Interviewer: The target is a PDZ domain-containing protein from Amphimedon queenslandica: MECSTVIAASTLELVQIIVGLSPGQGLGLSIVGRRGSPTGDVPIYVKRILPESVLQKDSKIKTGDELVVVNDLIIHNVTKDYATEALTNVQGTVRLLLIQDL

The starting nanobody, numbered sequentially like the target, is: EVQLLESGGGEVQPGGSLRLSCAASGFTISRYATSWYRQAPGKQREWVSTILYLGITEYAESVKGRFTISRDNAKNTLYLQMSSLRAEDTAVYYCAKLAYPGGGRMRDPSDYGYWGQGTLVTVKP

Here is the predicted structure of the unmutated complex.
Amino acid sequence: MECSTVIAASTLELVQIIVGLSPGQGLGLSIVGRRGSPTGDVPIYVKRILPESVLQKDSKIKTGDELVVVNDLIIHNVTKDYATEALTNVQGTVRLLLIQDL
Amino acid sequence: EVQLLESGGGEVQPGGSLRLSCAASGFTISRYATSWYRQAPGKQREWVSTILYLGITEYAESVKGRFTISRDNAKNTLYLQMSSLRAEDTAVYYCAKLAYPGGGRMRDPSDYGYWGQGTLVTVKP
Repeated sequence: MECSTVIAASTLELVQIIVGLSPGQGLGLSIVGRRGSPTGDVPIYVKRILPESVLQKDSKIKTGDELVVVNDLIIHNVTKDYATEALTNVQGTVRLLLIQDL
Repeated sequence: EVQLLESGGGEVQPGGSLRLSCAASGFTISRYATSWYRQAPGKQREWVSTILYLGITEYAESVKGRFTISRDNAKNTLYLQMSSLRAEDTAVYYCAKLAYPGGGRMRDPSDYGYWGQGTLVTVKP
């Protein structure tokens, strides 16, 4: 039976974050992807949020959050390199969709 | 061979409801993001809704609160429950599968590898 464990007491929540970037400004976010999954079902997690970044100042993002969407781009179930490229190419208004354990 | 077969379209009065189905074969629907798009006469295809592989749902602003995307993994079928229908919802509705099991832009039709033939929804004026 594929993972059918009931997570009824789970505090996982879907969190949307919207931030604005000045031209040339990055998100100030580093990520980690988990290795070891032969299927590529590896979540992308927030590893570090740089000090003084727009994310540090104005959002509820936390280390350990799972990142699933950037703007309209799905980055769930992707390689770390794919997700990194997506995050470095954002401009202007950026929407992040996260799964957060509260 | 991947196939997507839409059904459930028809004529309805304003304020009415319809439920669209998209029977999928050739892939496991729970492993890919799948979407509904629509195309009104003379317009480009418009993104309506996506269900992600973890069951997270996304909606175009124009349908949020009125439409619900869902799937039945045992039947390998995608659904769109449409309520509070309006004249501007009149369109051919398509289901579509992203080309890869991960990644892709929900709102970019070119990232979708397979499309159904569509089912017509007409909301009477």

Designer: Every structure and binding outcome here is computed, not measured.

Interviewer: Does the binder tolerate histidine in place of Met106 without losing affinity?

Designer: No, predicted affinity drops. This CDR3 methionine lies against target Val69, Asp72 and Ile74. Histidine keeps the backbone hydrogen bond to Asp72 but loses Val69, so its polar ring probably suits that greasy patch less well. Binder Arg107 also ends up near the like-charged target Arg95.

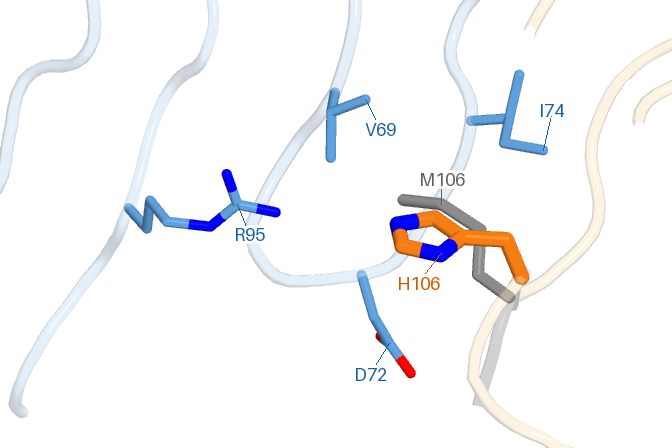
Histidine (orange) in place of Met106 (gray), with target Val69, Asp72, Ile74 and Arg95 (blue). Throughout, dashed lines are the polar contacts of just the one model drawn; a bond that most other predictions lack is treated as absent in the text.

Interviewer: What does asparagine in place of Gly103 do to complex formation?

Designer: It is predicted to disfavor it. Asparagine rests on target Val78, which glycine only grazes, and binder Gly102 gains a backbone bond to target His76. But binder Gly104 loses its hydrogen bond to target Tyr82, suggesting a costly adjustment of the loop.

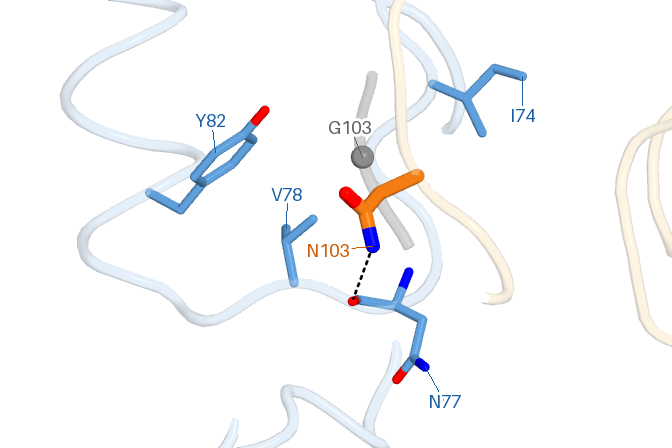
Asparagine in place of Gly103, with target Ile74, Val78 and Tyr82.

Interviewer: Is the binder better with lysine in place of Tyr53, alanine in place of Gly103 and phenylalanine in place of Met106?

Designer: No, it is modelled as poorer. Lysine keeps target His76 but loses Asn77, alanine makes only glancing contact, and phenylalanine retains methionine's partners. Despite new contacts elsewhere, the bond to target Tyr82 disappears again. No single swap can be blamed.

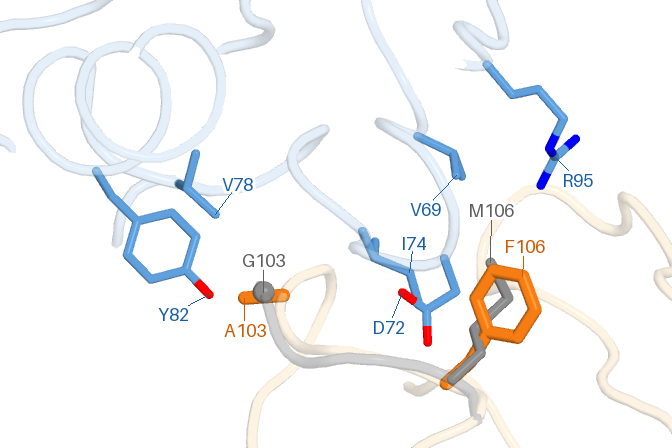
Phenylalanine in place of Met106 and alanine in place of Gly103, with target Val69, Ile74 and Tyr82.

Interviewer: Is alanine in place of Gly102 tolerated?

Designer: Yes, with predicted affinity about unchanged. Both residues merely skim target His76, Asn77 and Val78, so the methyl group seems to add little. The starting sequence remains the working design.

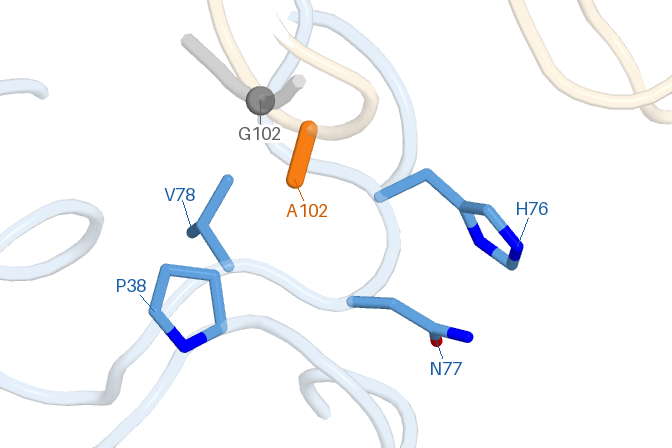
Alanine in place of Gly102, with target His76, Asn77 and Val78.

Interviewer: How does the complex fare with serine in place of Leu54 and phenylalanine in place of Arg107?

Designer: Its formation is predicted to suffer. Leucine, in CDR2, leans on target His76, whereas little serine finds no lasting partner. Phenylalanine keeps arginine's contacts with target Asp72 but removes a positive charge beside that acid. Either loss could matter.

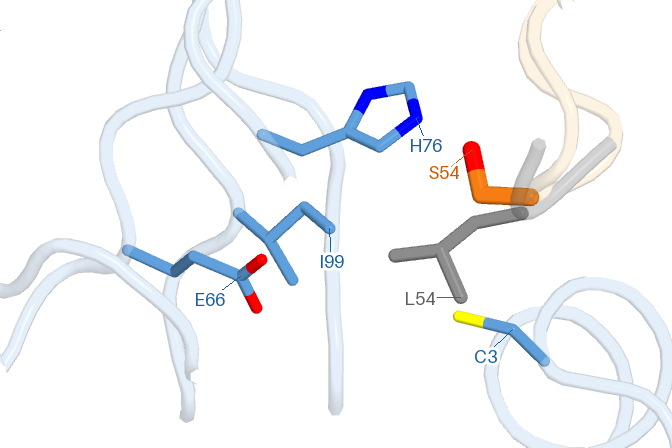
Serine in place of Leu54, with target Glu66, His76 and Ile99.

Interviewer: Do tyrosine in place of Leu54 and threonine in place of Gly102 make a better binder?

Designer: Yes, predicted binding improves, and this becomes the working design. Tyrosine keeps target His76, reaches Ile99 and Glu66, and hydrogen-bonds to that glutamate. Threonine settles against target Asn77 and Val78, which glycine hardly reaches. Both plausibly help, but this step cannot separate them.

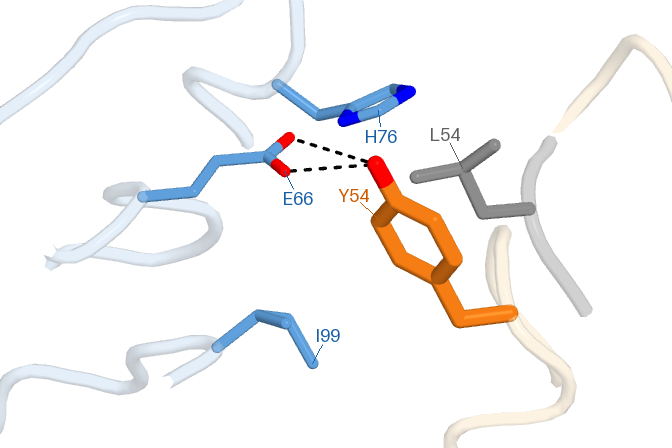
Tyrosine in place of Leu54, with target Glu66, His76 and Ile99.

Interviewer: Does affinity hold with tyrosine in place of Thr102 and tryptophan in place of Gly104?

Designer: No, predicted affinity falls sharply, and no reliable binding arrangement emerges. The backbone of Gly104 hydrogen-bonds to target Ile74 and Tyr82, a close approach that may leave no room for tryptophan. The tyrosine could also contribute.

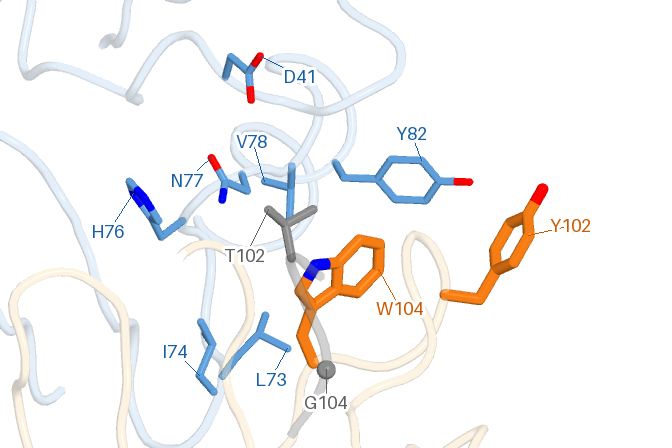
Tryptophan in place of Gly104 and tyrosine in place of Thr102, with target Ile74, Val78 and Tyr82.

Interviewer: What is expected from leucine in place of Thr102, tyrosine in place of Gly104 and leucine in place of Met106?

Designer: Complex formation is predicted to be strongly disfavored. The binder cannot be placed with confidence, so its new contacts are unknown. Crowding at binder position 104 is again plausible, but all three swaps alter residues that contact the target.

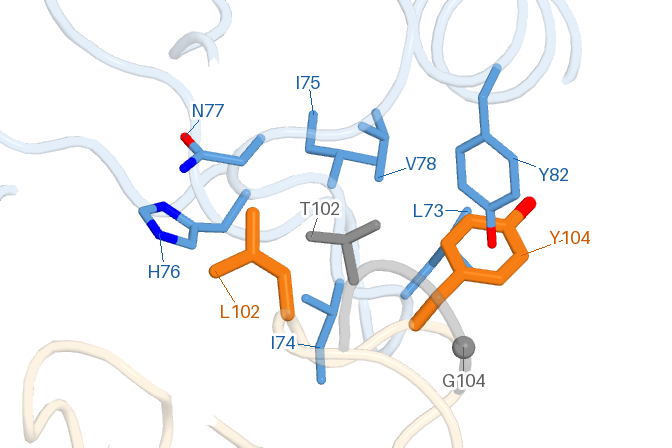
Tyrosine in place of Gly104 and leucine in place of Thr102, overlaid on the earlier pose with target Ile74, Val78 and Tyr82.

Interviewer: Does leucine in place of Met106 alone beat the working design?

Designer: No, it is predicted to bind less well. Leucine keeps the backbone bond to target Asp72 and still meets Ile74, but loses the packing against Val69 and Asp72. Being hydrophobic is apparently insufficient here without the shape to span the patch.

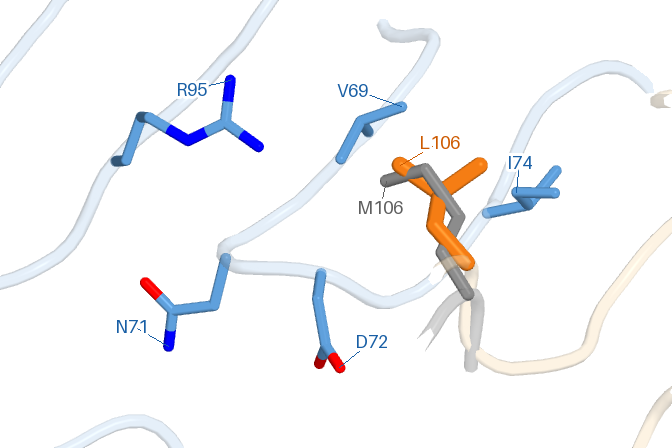
Leucine in place of Met106, with target Val69, Asp72 and Ile74.

Interviewer: Are tryptophan in place of Gly103 and valine in place of Arg105 tolerated?

Designer: No, the predicted loss of affinity is large, and the pose is uncertain. Arginine lies along target Asp72 and Leu73 and forms a salt bridge with the aspartate, which valine cannot replace. Tryptophan may also distort the loop.

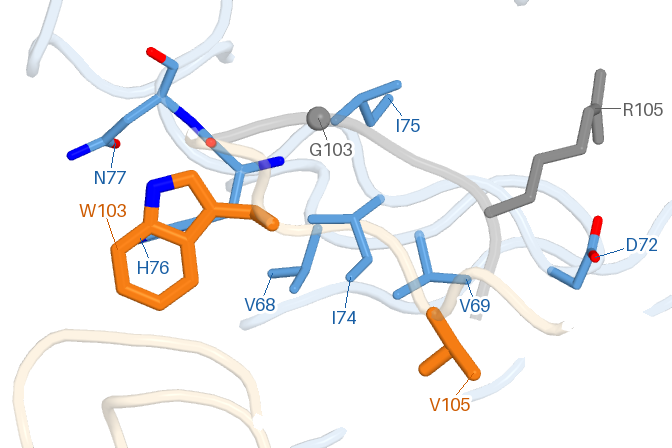
Tryptophan in place of Gly103 and valine in place of Arg105, overlaid on the earlier pose with target Asp72, Ile74 and His76.

Interviewer: How do aspartate in place of Leu52 and asparagine in place of Tyr54 affect complex formation?

Designer: They are predicted to hinder it severely, leaving no trustworthy pose. Leucine covers target Ile74, where a charge is probably unwelcome. Asparagine is likely too short to reproduce tyrosine's reach to target Glu66 and Ile99.

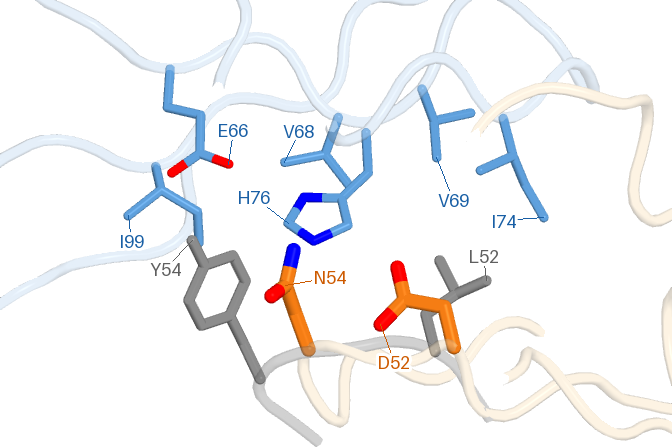
Aspartate in place of Leu52 and asparagine in place of Tyr54, overlaid on the earlier pose with target Glu66, Ile74 and Ile99.

Interviewer: Is the version with only phenylalanine in place of Met106 a better binder?

Designer: Yes, it is predicted to be, and the swap carries forward. The ring keeps target Val69, Asp72 and Ile74, along with the backbone bond, while binder Tyr54 gains target Val68. A broad, rigid, nonpolar side chain may cover this patch better. Its earlier poor showing therefore probably reflects the accompanying swaps or the different background.

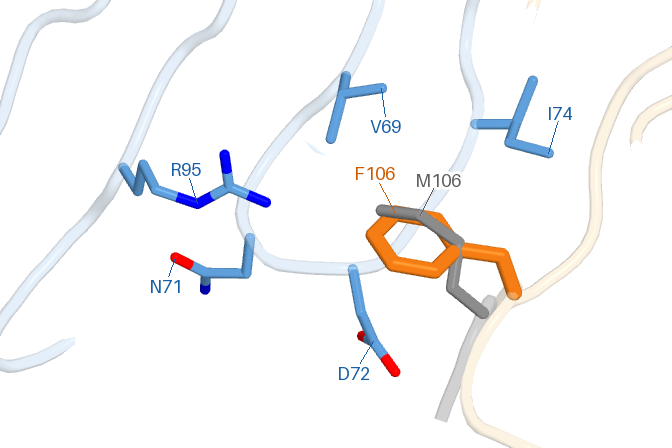
Phenylalanine in place of Met106, with target Val69, Asp72 and Ile74.

Interviewer: Can the binder take tyrosine in place of Leu98, leucine in place of Gly103 and tyrosine in place of Arg107?

Designer: No, predicted affinity drops steeply. Leu98 and Gly103 only brush the target around Ile74, and Arg107 rests on target Asp72. Added bulk might disturb CDR3, but without a dependable pose the contacts cannot explain the result.

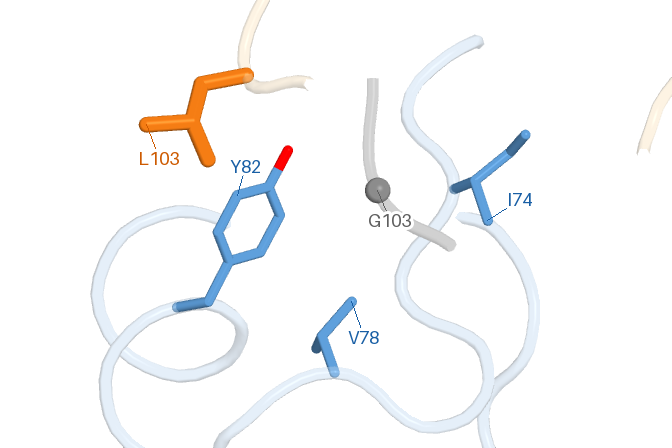
Leucine in place of Gly103, overlaid on the earlier pose with target Ile74, Val78 and Tyr82.

Interviewer: What happens to the complex with isoleucine in place of Leu52, histidine in place of Tyr53 and aspartate in place of Gly104?

Designer: Its formation is predicted to be far less favorable. Isoleucine still meets target Ile74, whereas histidine loses it and keeps only His76. Aspartate preserves the backbone bond to Ile74 but loses the one to target Tyr82. That casts suspicion on the histidine and aspartate without isolating either.

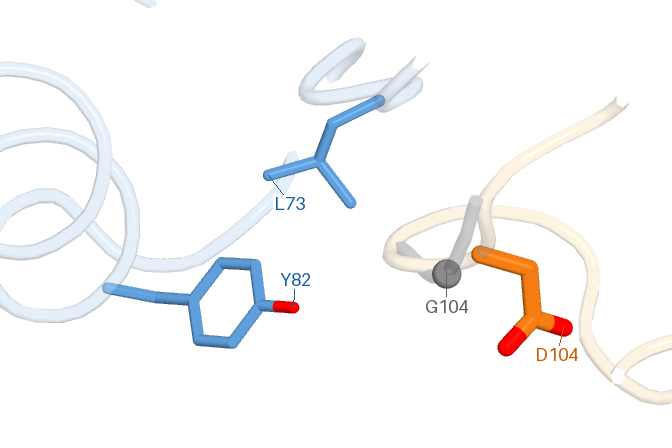
Aspartate in place of Gly104, with target Leu73 and Tyr82.

Interviewer: Is binding better with valine in place of Ala33, arginine in place of Pro101 and threonine in place of Arg107?

Designer: Yes, modelled binding improves, and all three join the working design. Valine, in CDR1, presses on target Ile74, which alanine scarcely reaches. Threonine hydrogen-bonds to target Asp72, where arginine just rests against it. Neither residue at binder position 101 makes steady contact. The first two changes look useful, though the credit cannot be divided.

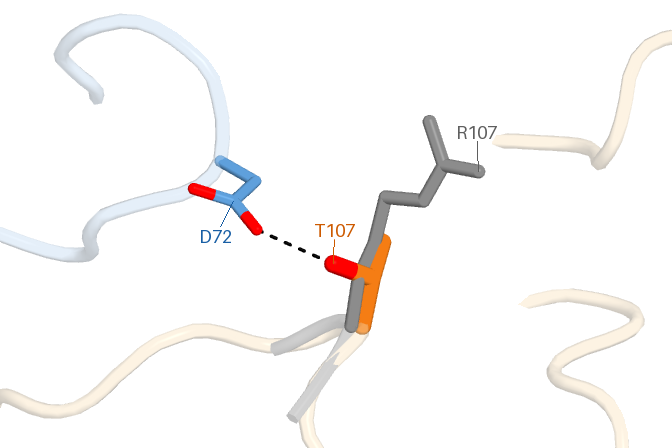
Threonine in place of Arg107, with target Asp72.

Interviewer: Is affinity preserved with methionine in place of Tyr53, methionine in place of Gly104 and threonine in place of Phe106?

Designer: No, predicted affinity declines. The binder shifts, and its Met53 adds target Val68, but the small threonine gives up packing against target Val69 and Asp72. The bond to target Tyr82 passes from binder position 104 to Gly103. The gains apparently fail to offset the losses.

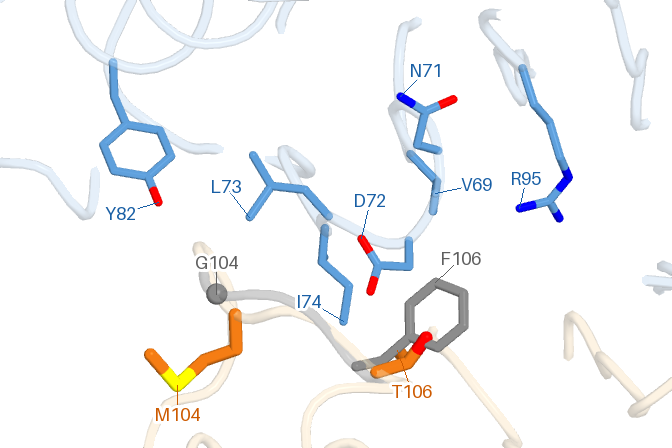
Threonine in place of Phe106 and methionine in place of Gly104, with target Val69, Asp72, Ile74 and Tyr82.

Interviewer: What does isoleucine in place of Gly104 do to complex formation?

Designer: It is predicted to disfavor it greatly. Isoleucine keeps the backbone bond to target Ile74 but loses Tyr82. Binder Gly103 now bonds to both, and binder Thr102 to Ile74, suggesting that the loop rearranges at a cost to accommodate the side chain. This lone swap gives the clearest evidence for keeping the glycine.

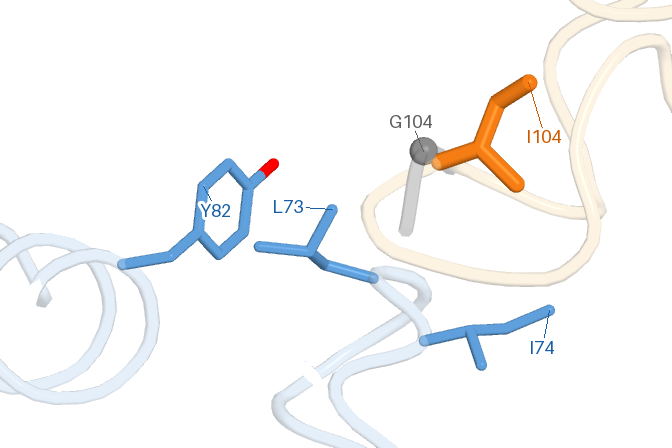
Isoleucine in place of Gly104, with target Leu73, Ile74 and Tyr82.

Interviewer: Do tyrosine in place of Leu52, alanine in place of Thr102 and phenylalanine in place of Gly103 improve on the working design?

Designer: No, predicted binding is far poorer, with no convincing placement. In the working design, threonine touches target Val78 and hydrogen-bonds to the backbone of His76, and alanine lacks its hydroxyl. The two new rings may also crowd target Ile74.

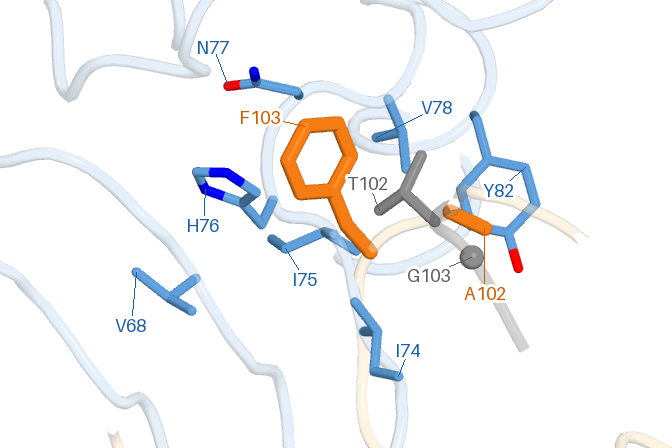
Alanine in place of Thr102 and phenylalanine in place of Gly103, overlaid on the earlier pose with target Ile74, His76 and Val78.

Interviewer: Which design comes out best overall?

Designer: The one carrying Val33, Tyr54, Arg101, Thr102, Phe106 and Thr107. It is predicted to bind far better than the start, with a confidently modelled interface: EVQLLESGGGEVQPGGSLRLSCAASGFTISRYVTSWYRQAPGKQREWVSTILYYGITEYAESVKGRFTISRDNAKNTLYLQMSSLRAEDTAVYYCAKLAYRTGGRFTDPSDYGYWGQGTLVTVKP

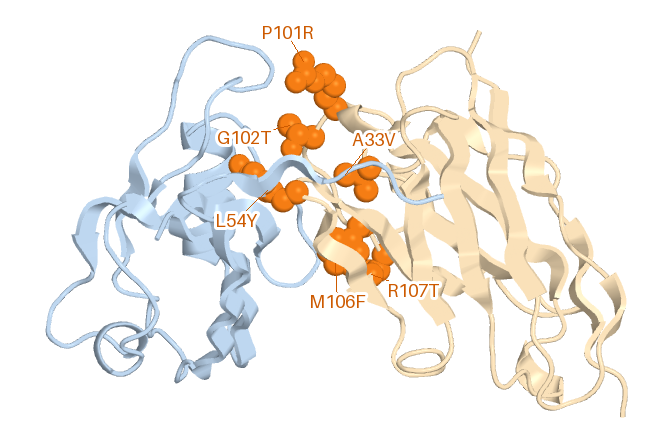
The final complex, with the target pale blue, the binder pale orange and side chains that differ from the start as orange spheres.

Interviewer: What does this target want from a binder?

Designer: The predictions favor a CDR3 whose backbone pairs with the target loop at Asp72 and Ile74. On the binder, that means glycine at 104, also bonding to target Tyr82, and a broad nonpolar side chain such as phenylalanine at 106, reaching target Val69. Binder Val33, Leu52 and Tyr53 complete a hydrophobic surround for target Ile74.

Around that center, they favor matched polar partners: binder Tyr54 with target Glu66, binder Thr102 with the backbone of target His76, and binder Arg105 and Thr107 with target Asp72. Those preferences rest on combined swaps, and the salt bridge from binder Glu58 to target Arg95 is untested.

They weigh against enlarging binder Gly103 or Gly104 and against side chains at 106 that lose target Val69. Less certainly, they also discourage charge or a large ring at binder position 52, and short polar residues at 54.